Tuning a minibinder against an MPN domain

The binder covered a mixed surface on an MPN domain-containing protein from Candidatus Hadarchaeia. Two target helices and a strand residue formed a hydrophobic patch rich in aromatic side chains, with charged residues around its rim and a long loop along one side. All structures and binding outcomes described here were computational estimates, and none was measured.

Target sequence: MKLRIKSSDIRKIEGHALESFPNECVGLMIGKTQKNVFETIEVVRAKNTLNSPVAFEADPQFVYDVYKDAEKRGLQLIGIYHSHPNLRAYVSARDAEFMKFWGRLVWLILGVGRDEIVERKAFMMKDGKVYEVEVEIVGS

Starting binder sequence: MSKREKRIKILKIFKEIKKLVDEAAKKVDNMEEAIKYRKKLAKRFENDPDARVLFAFQINTLFSRVAHKQYLRRLERRRRRRRR

Backbone model:
Amino acid sequence: MKLRIKSSDIRKIEGHALESFPNECVGLMIGKTQKNVFETIEVVRAKNTLNSPVAFEADPQFVYDVYKDAEKRGLQLIGIYHSHPNLRAYVSARDAEFMKFWGRLVWLILGVGRDEIVERKAFMMKDGKVYEVEVEIVGS
Amino acid sequence: MSKREKRIKILKIFKEIKKLVDEAAKKVDNMEEAIKYRKKLAKRFENDPDARVLFAFQINTLFSRVAHKQYLRRLERRRRRRRR
């Protein structure tokens, strides 16, 4: 399994994490699922309405609208990204509980510091277990 | 079921979950209780793909608010220790 994402989109995600520091950022990845590849077509930044360095809250109406718009375009919500300020990229207990409920998405997690991306990793859940997913960055 | 009927059903579910989450967020202070609450609500929507998408983020709101409350309590304890 791999997450395919353009370098311009990964820079958009990383910029969002840096701009949001010391708070968590959150966003959506819209695209297509093909056999073993989650192909990102569009990255949508969401607002963390909680303004918290330890948790994110995206407006559910906004998320629903993005999800339905993608469906109209023949695309799908394939993943979620969020950042962990001052920590490495790992699946938290809260993330794992979310993944159990909705296990067919790719989770892109960024460890972020004041002026740098410390780490970025993708994960998904299968049969109650978390697996790391390869991130394939492609040209612009 | 028609697209219109689906949308009406989903809107009703959205309003119901929002109300329940907002009420729970006032009372729930730890992740163990938040997980129990989430499990109770998830049974209503586990077989509807559109509802699952919509309500994953609504249900996650409770987890996030609990985590933020716990963070604020930790921050207050640190501030008191530094002032002493």
């Amino acid at each position: 399994m791999k997450l395919r994402i353009k370098s311009s989109d990964i820079r958009k995600i990383e910029g969002h994490a840096l701009e949001s520091f010391p708070n968590e950022c959150v966003g959506l990845m819209i695209g297509k699922t093909q056999k073993n590849v989650f192909e990102t077509i569009e990255v949508v930044r969401a607002k963390n309405t909680l303004n918290s360095p330890v948790a994110f809250e995206a407006d559910p109406q906004f998320v629903y609208d993005v999800y339905k718009d993608a469906e109209k375009r023949g695309l799908q919500l394939i993943g979620i990204y969020h950042s962990h300020p001052n920590l490495r990229a790992y699946v938290s207990a809260r993330d794992a509980e979310f993944m159990k409920f909705w296990g067919r998405l790719v989770w892109l997690i960024l460890g972020v510091g004041r002026d740098e991306i410390v780490e970025r990793k993708a994960f998904m859940m299968k049969d109650g277990k978390v697996y790391e997913v390869e991130v394939e960055i492609v040209g612009s | 079921m028609s697209k219109r009927e689906k949308r009406i059903k989903i809107l009703k579910i959205f309003k119901e979950i929002k109300k329940l989450v907002d009420e729970a967020a006032k009372k729930v202070d730890n992740m163990e209780e938040a997980i129990k609450y989430r499990k109770k609500l998830a049974k209503r929507f586990e077989n509807d793909p559109d509802a699952r998408v919509l309500f994953a983020f609504q249900i996650n709101t409770l987890f996030s608010r609990v985590a933020h409350k716990q963070y604020l309590r930790r921050l207050e304890r640190r501030r008191r220790r530094r002032r002493r």

The binder had 84 residues and three helices, with helix 3 supplying most of the interface. Its V53, A56 and F57 met the hydrophobic patch, which included target V63, Y67, I80, F98, F101 and W102. Farther along, binder S64, H68 and Y71 followed the target loop spanning L50 to A58. Helix 1 touched target P60 and Y64, while helix 2 met target R94 and E97. Each design was made by editing the best binder so far, called the parent.

Design 1 combined R52M, Q58I, S64D and Y71N, all in helix 3, and was computed to be strongly unfavorable. In the parent, R52, Q58 and Y71 lay against target F101, P60 and the P53/V54 pair, respectively, while S64 hydrogen-bonded to the backbone of target F56. The edited binder could not be placed reliably, so its contacts were unknown and no single edit could be blamed.

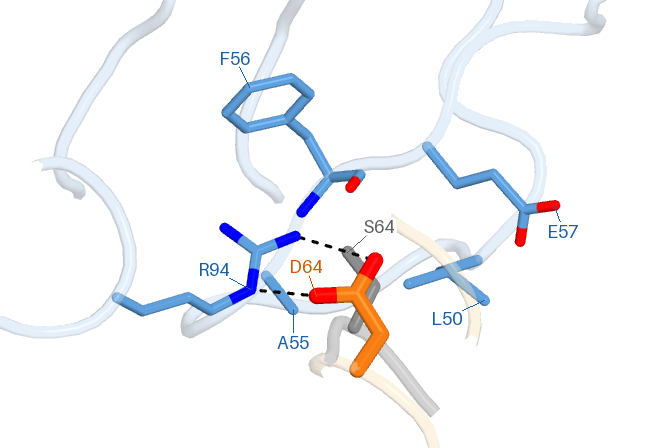
S64D near target L50, A55, F56, E57 and R94, with the old side chain gray, the new one orange and target residues blue. Here and below, any dashes link polar atoms that lie close in one sampled model; the text goes by what most predictions agree on, which may be fewer bonds.

Design 2 introduced F14P, M31R, D50P and H68R, and the computed effect was strongly unfavorable. The original residues had touched target P60, R94, Y67/K68 and L50/S52, respectively, but no dependable model of the new complex emerged. Proline lacks the backbone hydrogen that a helix uses for bonding, so distortion of helix 1 or 3 was one possible cause.

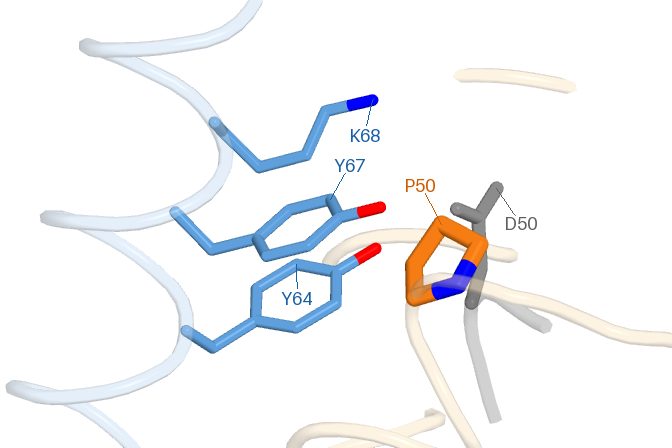
D50P beside target Y64, Y67 and K68.

In design 3, K9L, D48T, A56R and H68D were together computed to be neutral. Binder positions 9 and 48 made no lasting target contact before or after. R56 kept the alanine's contact with target F101 but lost F98 and W102. D68 gave up the histidine's packing against target L50 and S52 while preserving the hydrogen bond to S52. New contacts from helix 2 to target E97 and F101 may have offset these losses. The parent was retained.

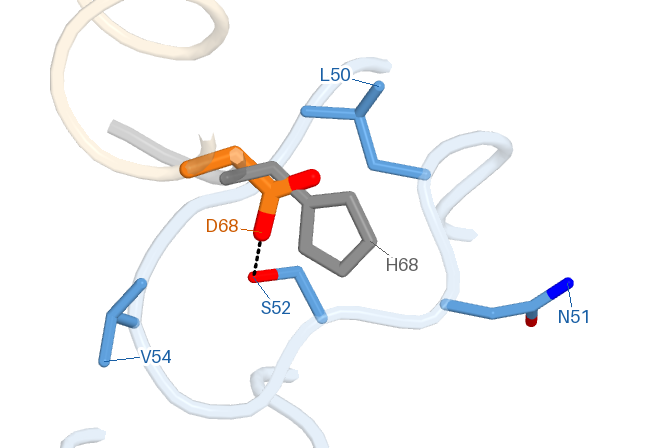
H68D beside target L50, N51, S52 and V54.

Design 4 paired M31K with F57E and was computed to be unfavorable. In helix 2, K31 only grazed target A93, where methionine had rested on R94. The new glutamate hydrogen-bonded to the backbone of target A58 but lost the phenylalanine's contacts with I80 and F98. Burying a charge among hydrophobic residues probably cost more than the bond repaid, although the two edits were not separated.

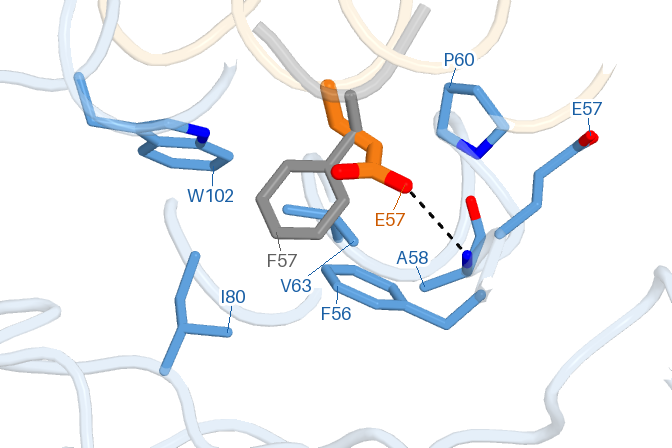
F57E among target A58, P60, V63, I80 and W102.

The single edit in design 5, Y71Q, was computed to be unfavorable. Far along helix 3, the tyrosine had covered target loop residues P53 and V54, whereas glutamine reached only V54. Nearby binder H68 also lost its hydrogen bond to target S52. Aromatic rings often stack well on proline, and this one may have steadied that end of the interface.

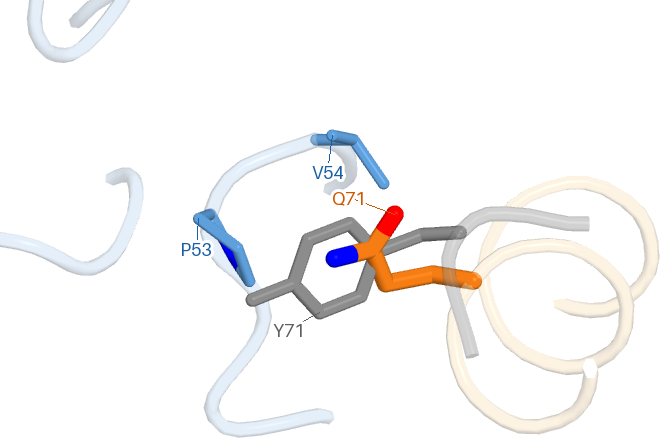
Y71Q next to target P53 and V54.

Design 6 carried A67Q, which was computed to be neutral and was not kept. The glutamine in helix 3 maintained the alanine's contact with target R94 and added a hydrogen bond to it. Such a bond replaces interactions with water, which may explain why it brought no predicted gain.

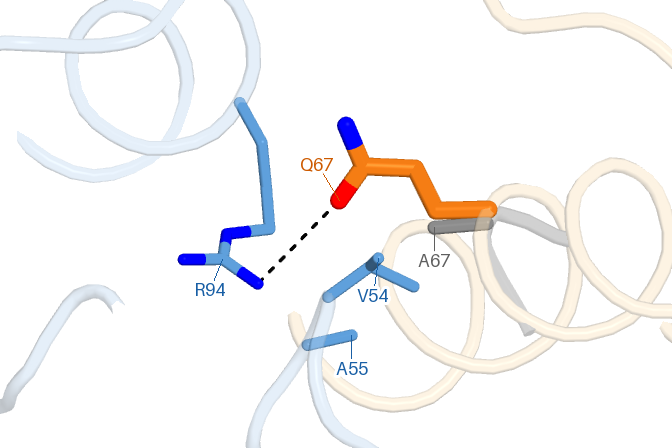
A67Q near target V54, A55 and R94.

For design 7, F14M and D50F gave a neutral computed result, leaving the parent in place. M14 touched target P60 as phenylalanine had. Early in helix 3, D50 had formed a hydrogen bond to target Y67 and a salt bridge with K68, while sitting near the like charge of E71. F50 instead lay against target Y64, Y67 and K68, suggesting a roughly even exchange of polar interactions for nonpolar ones.

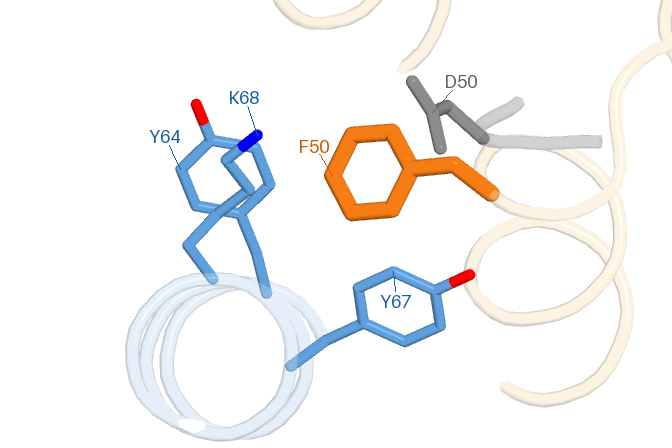
D50F beside target Y64, Y67 and K68.

Design 8 made the edit F57Q alone and was computed to be unfavorable. The phenylalanine had reached target A58, V63, I80, F98 and W102, but glutamine touched only W102. Because glutamine is uncharged, the result suggested that losing hydrophobic bulk here was costly even without burying a charge.

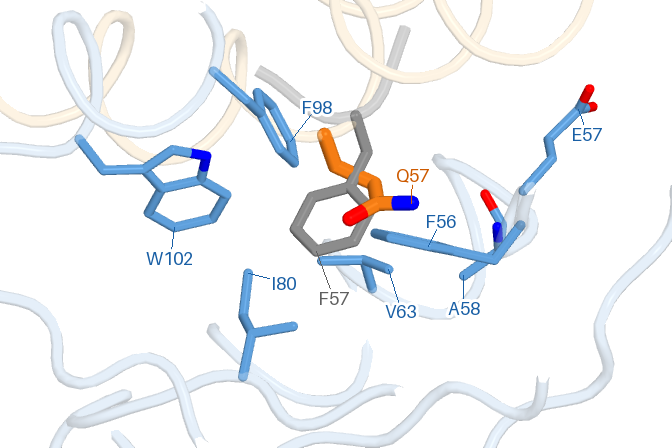
F57Q among target A58, V63, I80, F98 and W102.

T61D, in design 9, was computed to be neutral and was set aside. Both threonine and aspartate rested against target E57 from the middle of helix 3, and the edit brought two negative charges close together. The contacts did not explain why this carried no apparent penalty.

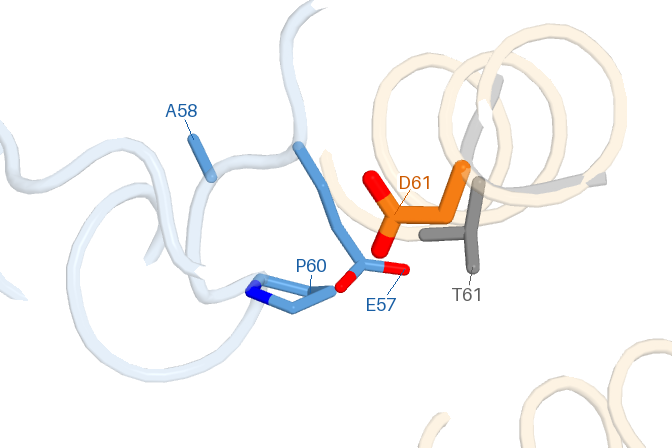
T61D near target E57, A58 and P60.

Design 10 joined V53F with F57W, a combination computed to be favorable. F53 kept the valine's contacts with target Y67 and W102 and extended to V63, Y64 and L77. W57 retained the phenylalanine's partners, added target L28, F56 and P60, and hydrogen-bonded to the backbone of A58. The larger rings probably filled the hydrophobic patch more completely, with tryptophan offering a hydrogen-bond donor as well as bulk. Their separate contributions were unknown, and both were carried into the new parent.

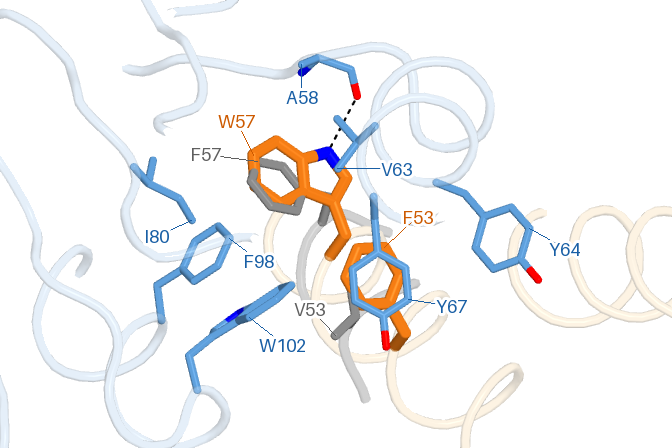
F57W and V53F among target A58, V63, Y64, Y67, I80, F98 and W102.

Design 11 introduced A67V, which was computed to be favorable. Alanine had touched only target R94, while valine also reached V54 and A55 in the loop. Given the neutral result for glutamine earlier, this space seemed to reward a little more nonpolar bulk over an extra hydrogen bond. V67 became part of the parent.

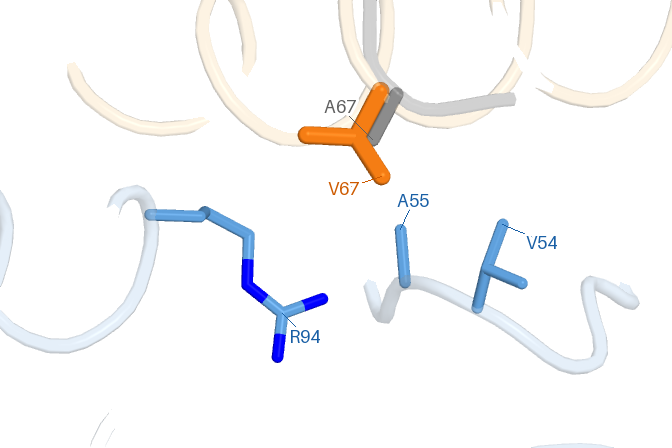
A67V near target V54, A55 and R94.

In design 12, the set F14Y, I35M, F55H and W57I was computed to be strongly unfavorable. Y14 kept target P60 and added Q61, and M35 stayed against target E97. H55, however, lost the phenylalanine's contact with target F101. I57 no longer reached target F56, A58 or I80 and could not form the tryptophan's hydrogen bond. Losing that ring was a likely contributor, in line with the earlier nonaromatic replacements, though it was not isolated here.

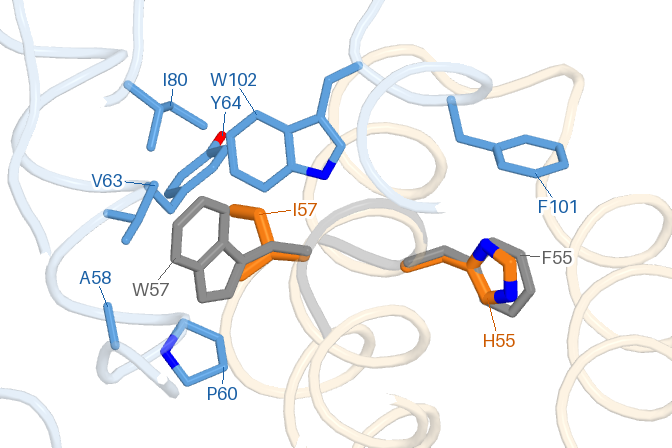
W57I and F55H with target A58, P60, V63, I80, F101 and W102.

Design 13 combined M31L and N60S, with a neutral computed outcome that left the parent unchanged. Leucine shifted the helix 2 contact from target R94 and E97 to A93. In helix 3, serine touched target F98 just as asparagine had, so the amide appeared dispensable.

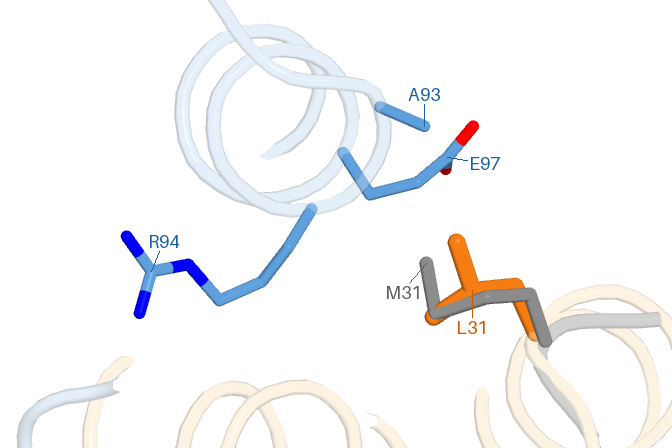
M31L beside target A93, R94 and E97.

Design 14 contained L11M, M31P, D50E and H68V and was computed to be highly unfavorable. Binder position 11 only brushed target Q61 in either form. P31 lost hold of target R94 and E97. E50 kept the salt bridge with target K68, but lost the hydrogen bond to Y64 and approached the negative charge of E71. V68 made only glancing contact with the target loop and no hydrogen bond to S52. Several losses around the rim may have added up.

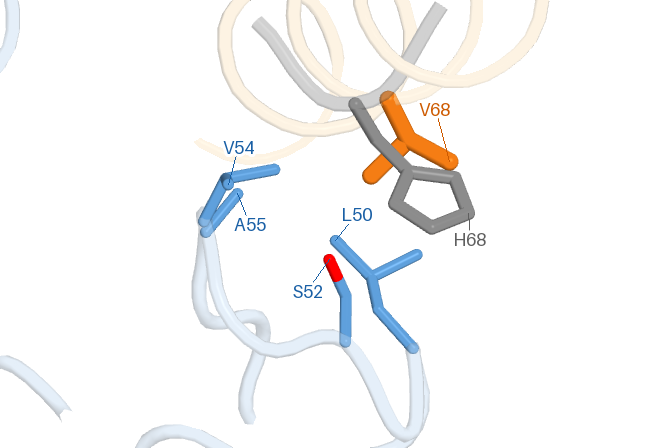
H68V near target L50, S52, V54 and A55.

The edits in design 15 were L11F, D50Y, F53L and R65Q, and their computed effect was strongly unfavorable. F11 remained marginal to target Q61. Y50 replaced the aspartate's hydrogen bond and salt bridge with packing against target Y67, K68 and E71. L53 touched target Y67 and W102 but fell short of V63, Y64 and L77, and Q65 reduced the salt bridge with target E57 to a hydrogen bond. Poorer filling of the patch and the loss of charge pairs were both plausible causes.

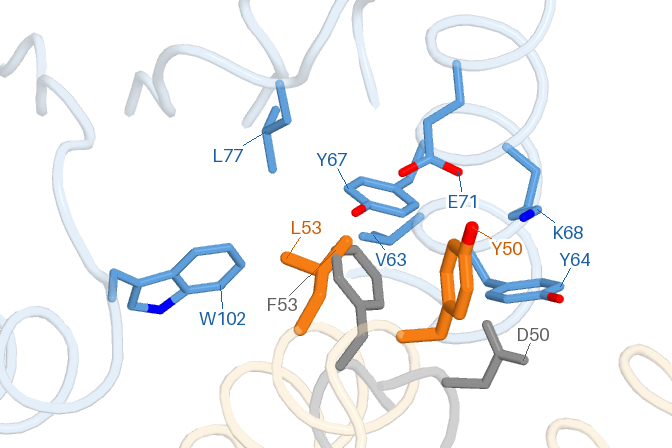
F53L and D50Y with target V63, Y64, Y67, K68, E71, L77 and W102.

Design 16 brought together K12R, F14L, A56K and N60S and was computed to be favorable. In helix 1, position 12 still had no consistent target contact, while L14 kept target P60 and added Q61. Binder L54 also gained contact with P60. K56 lay against target F101 and W102, and S60 against F98, as their predecessors had. A closer fit around target P60 could have helped, as could lysine's long, positively charged side chain beside aromatic rings, but the contacts singled out neither. All four edits passed into the parent.

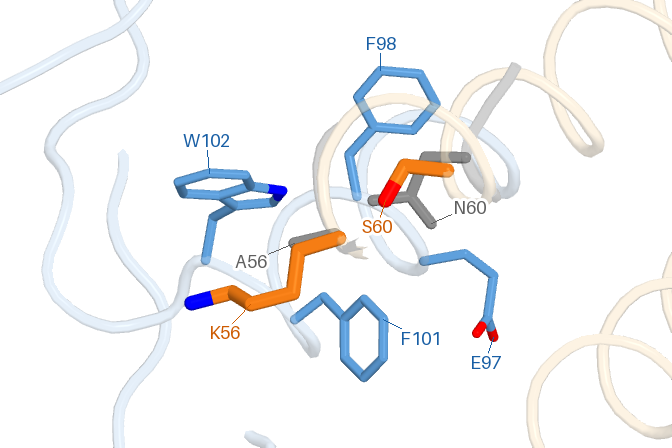
A56K and N60S beside target E97, F98, F101 and W102.

In design 17, S64I and E76A were computed to be strongly unfavorable. Binder position 76 had no stable target partner in either form. I64 touched target L50 and A55 but lost the serine's hydrogen bond to the backbone of F56, and binder H68 lost its packing against target L50 and S52. S64I was the likelier cause, since a branched side chain could have wedged helix 3 away from the loop.

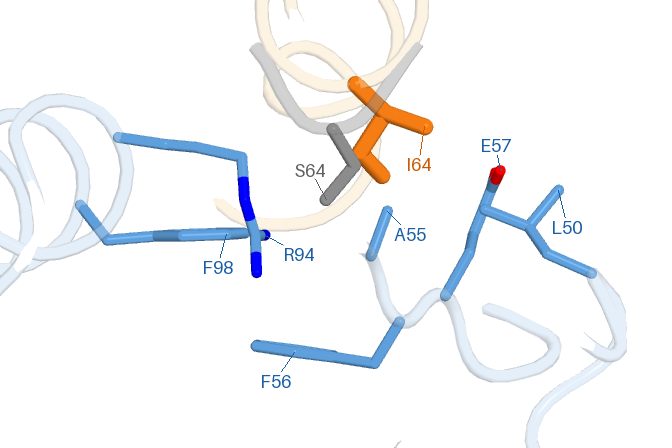
S64I among target L50, A55, F56, E57, R94 and F98.

Design 18 carried T61I, computed to be neutral and not retained. Isoleucine rested on target E57 as threonine had, while binder L54 lost contact with target P60. With aspartate also tolerated earlier, this position seemed fairly indifferent to side-chain chemistry.

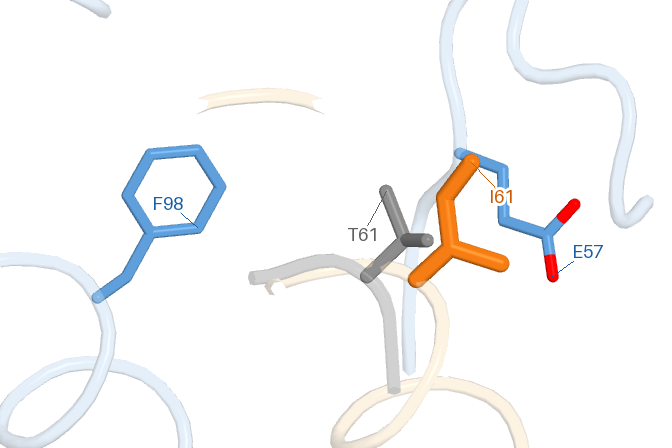
T61I near target E57 and F98.

For design 19, M31L alone was computed to be neutral, and the parent stood. Leucine again touched target A93 in place of R94 and E97, suggesting that the methionine's particular contacts were not essential.

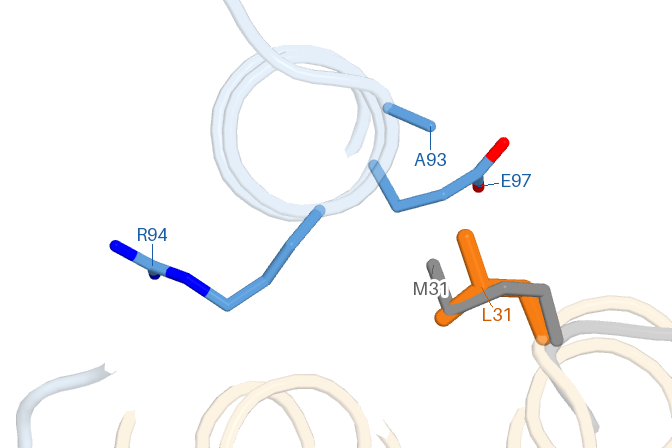
M31L next to target A93, R94 and E97.

The best binder overall was design 16, which carried K12R, F14L, V53F, A56K, F57W, N60S and A67V. Relative to the start, these edits were computed to be strongly favorable, and the interface was predicted with confidence.

Final binder sequence: MSKREKRIKILRILKEIKKLVDEAAKKVDNMEEAIKYRKKLAKRFENDPDARFLFKWQISTLFSRVVHKQYLRRLERRRRRRRR

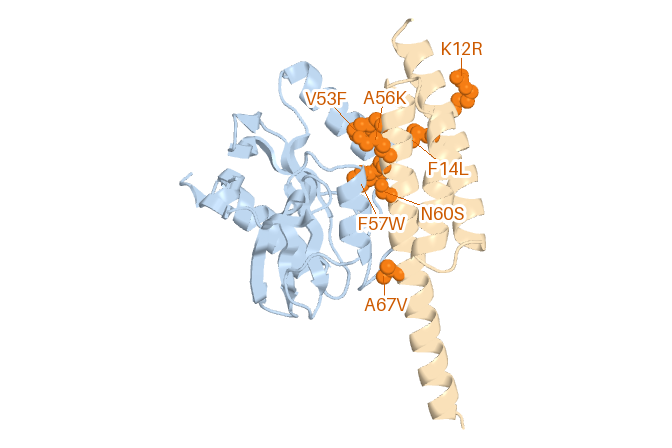
The whole final complex, with the target pale blue, the binder pale orange and side chains that differ from the start shown as orange spheres.

Against this target, the predictions favored a helix that filled the hydrophobic patch with large aromatic side chains. Binder W57 reached target V63, I80 and W102 and bonded to the A58 backbone, while binder F53 covered target Y64 and Y67. Along the target loop, they favored a compact hydrophobic residue at binder position 67 and an aromatic ring at 71. Evidence from combined edits also supported a small hydrogen-bonding residue at binder position 64 and a partner for target S52 at 68. At the rim, the best design kept salt bridges from binder R38 and R65 to target E97 and E57, and binder L14 and K56 were favored as part of a group.

Binder position 61 tolerated varied chemistry, and position 31 accepted leucine as readily as methionine. The predictions argued against smaller or nonaromatic residues at binder position 57 and, less directly, against bulk at 64 and prolines in the helices. An added hydrogen bond was not enough on its own: the favored pattern was fuller nonpolar packing that preserved the hydrogen bonds to the target loop.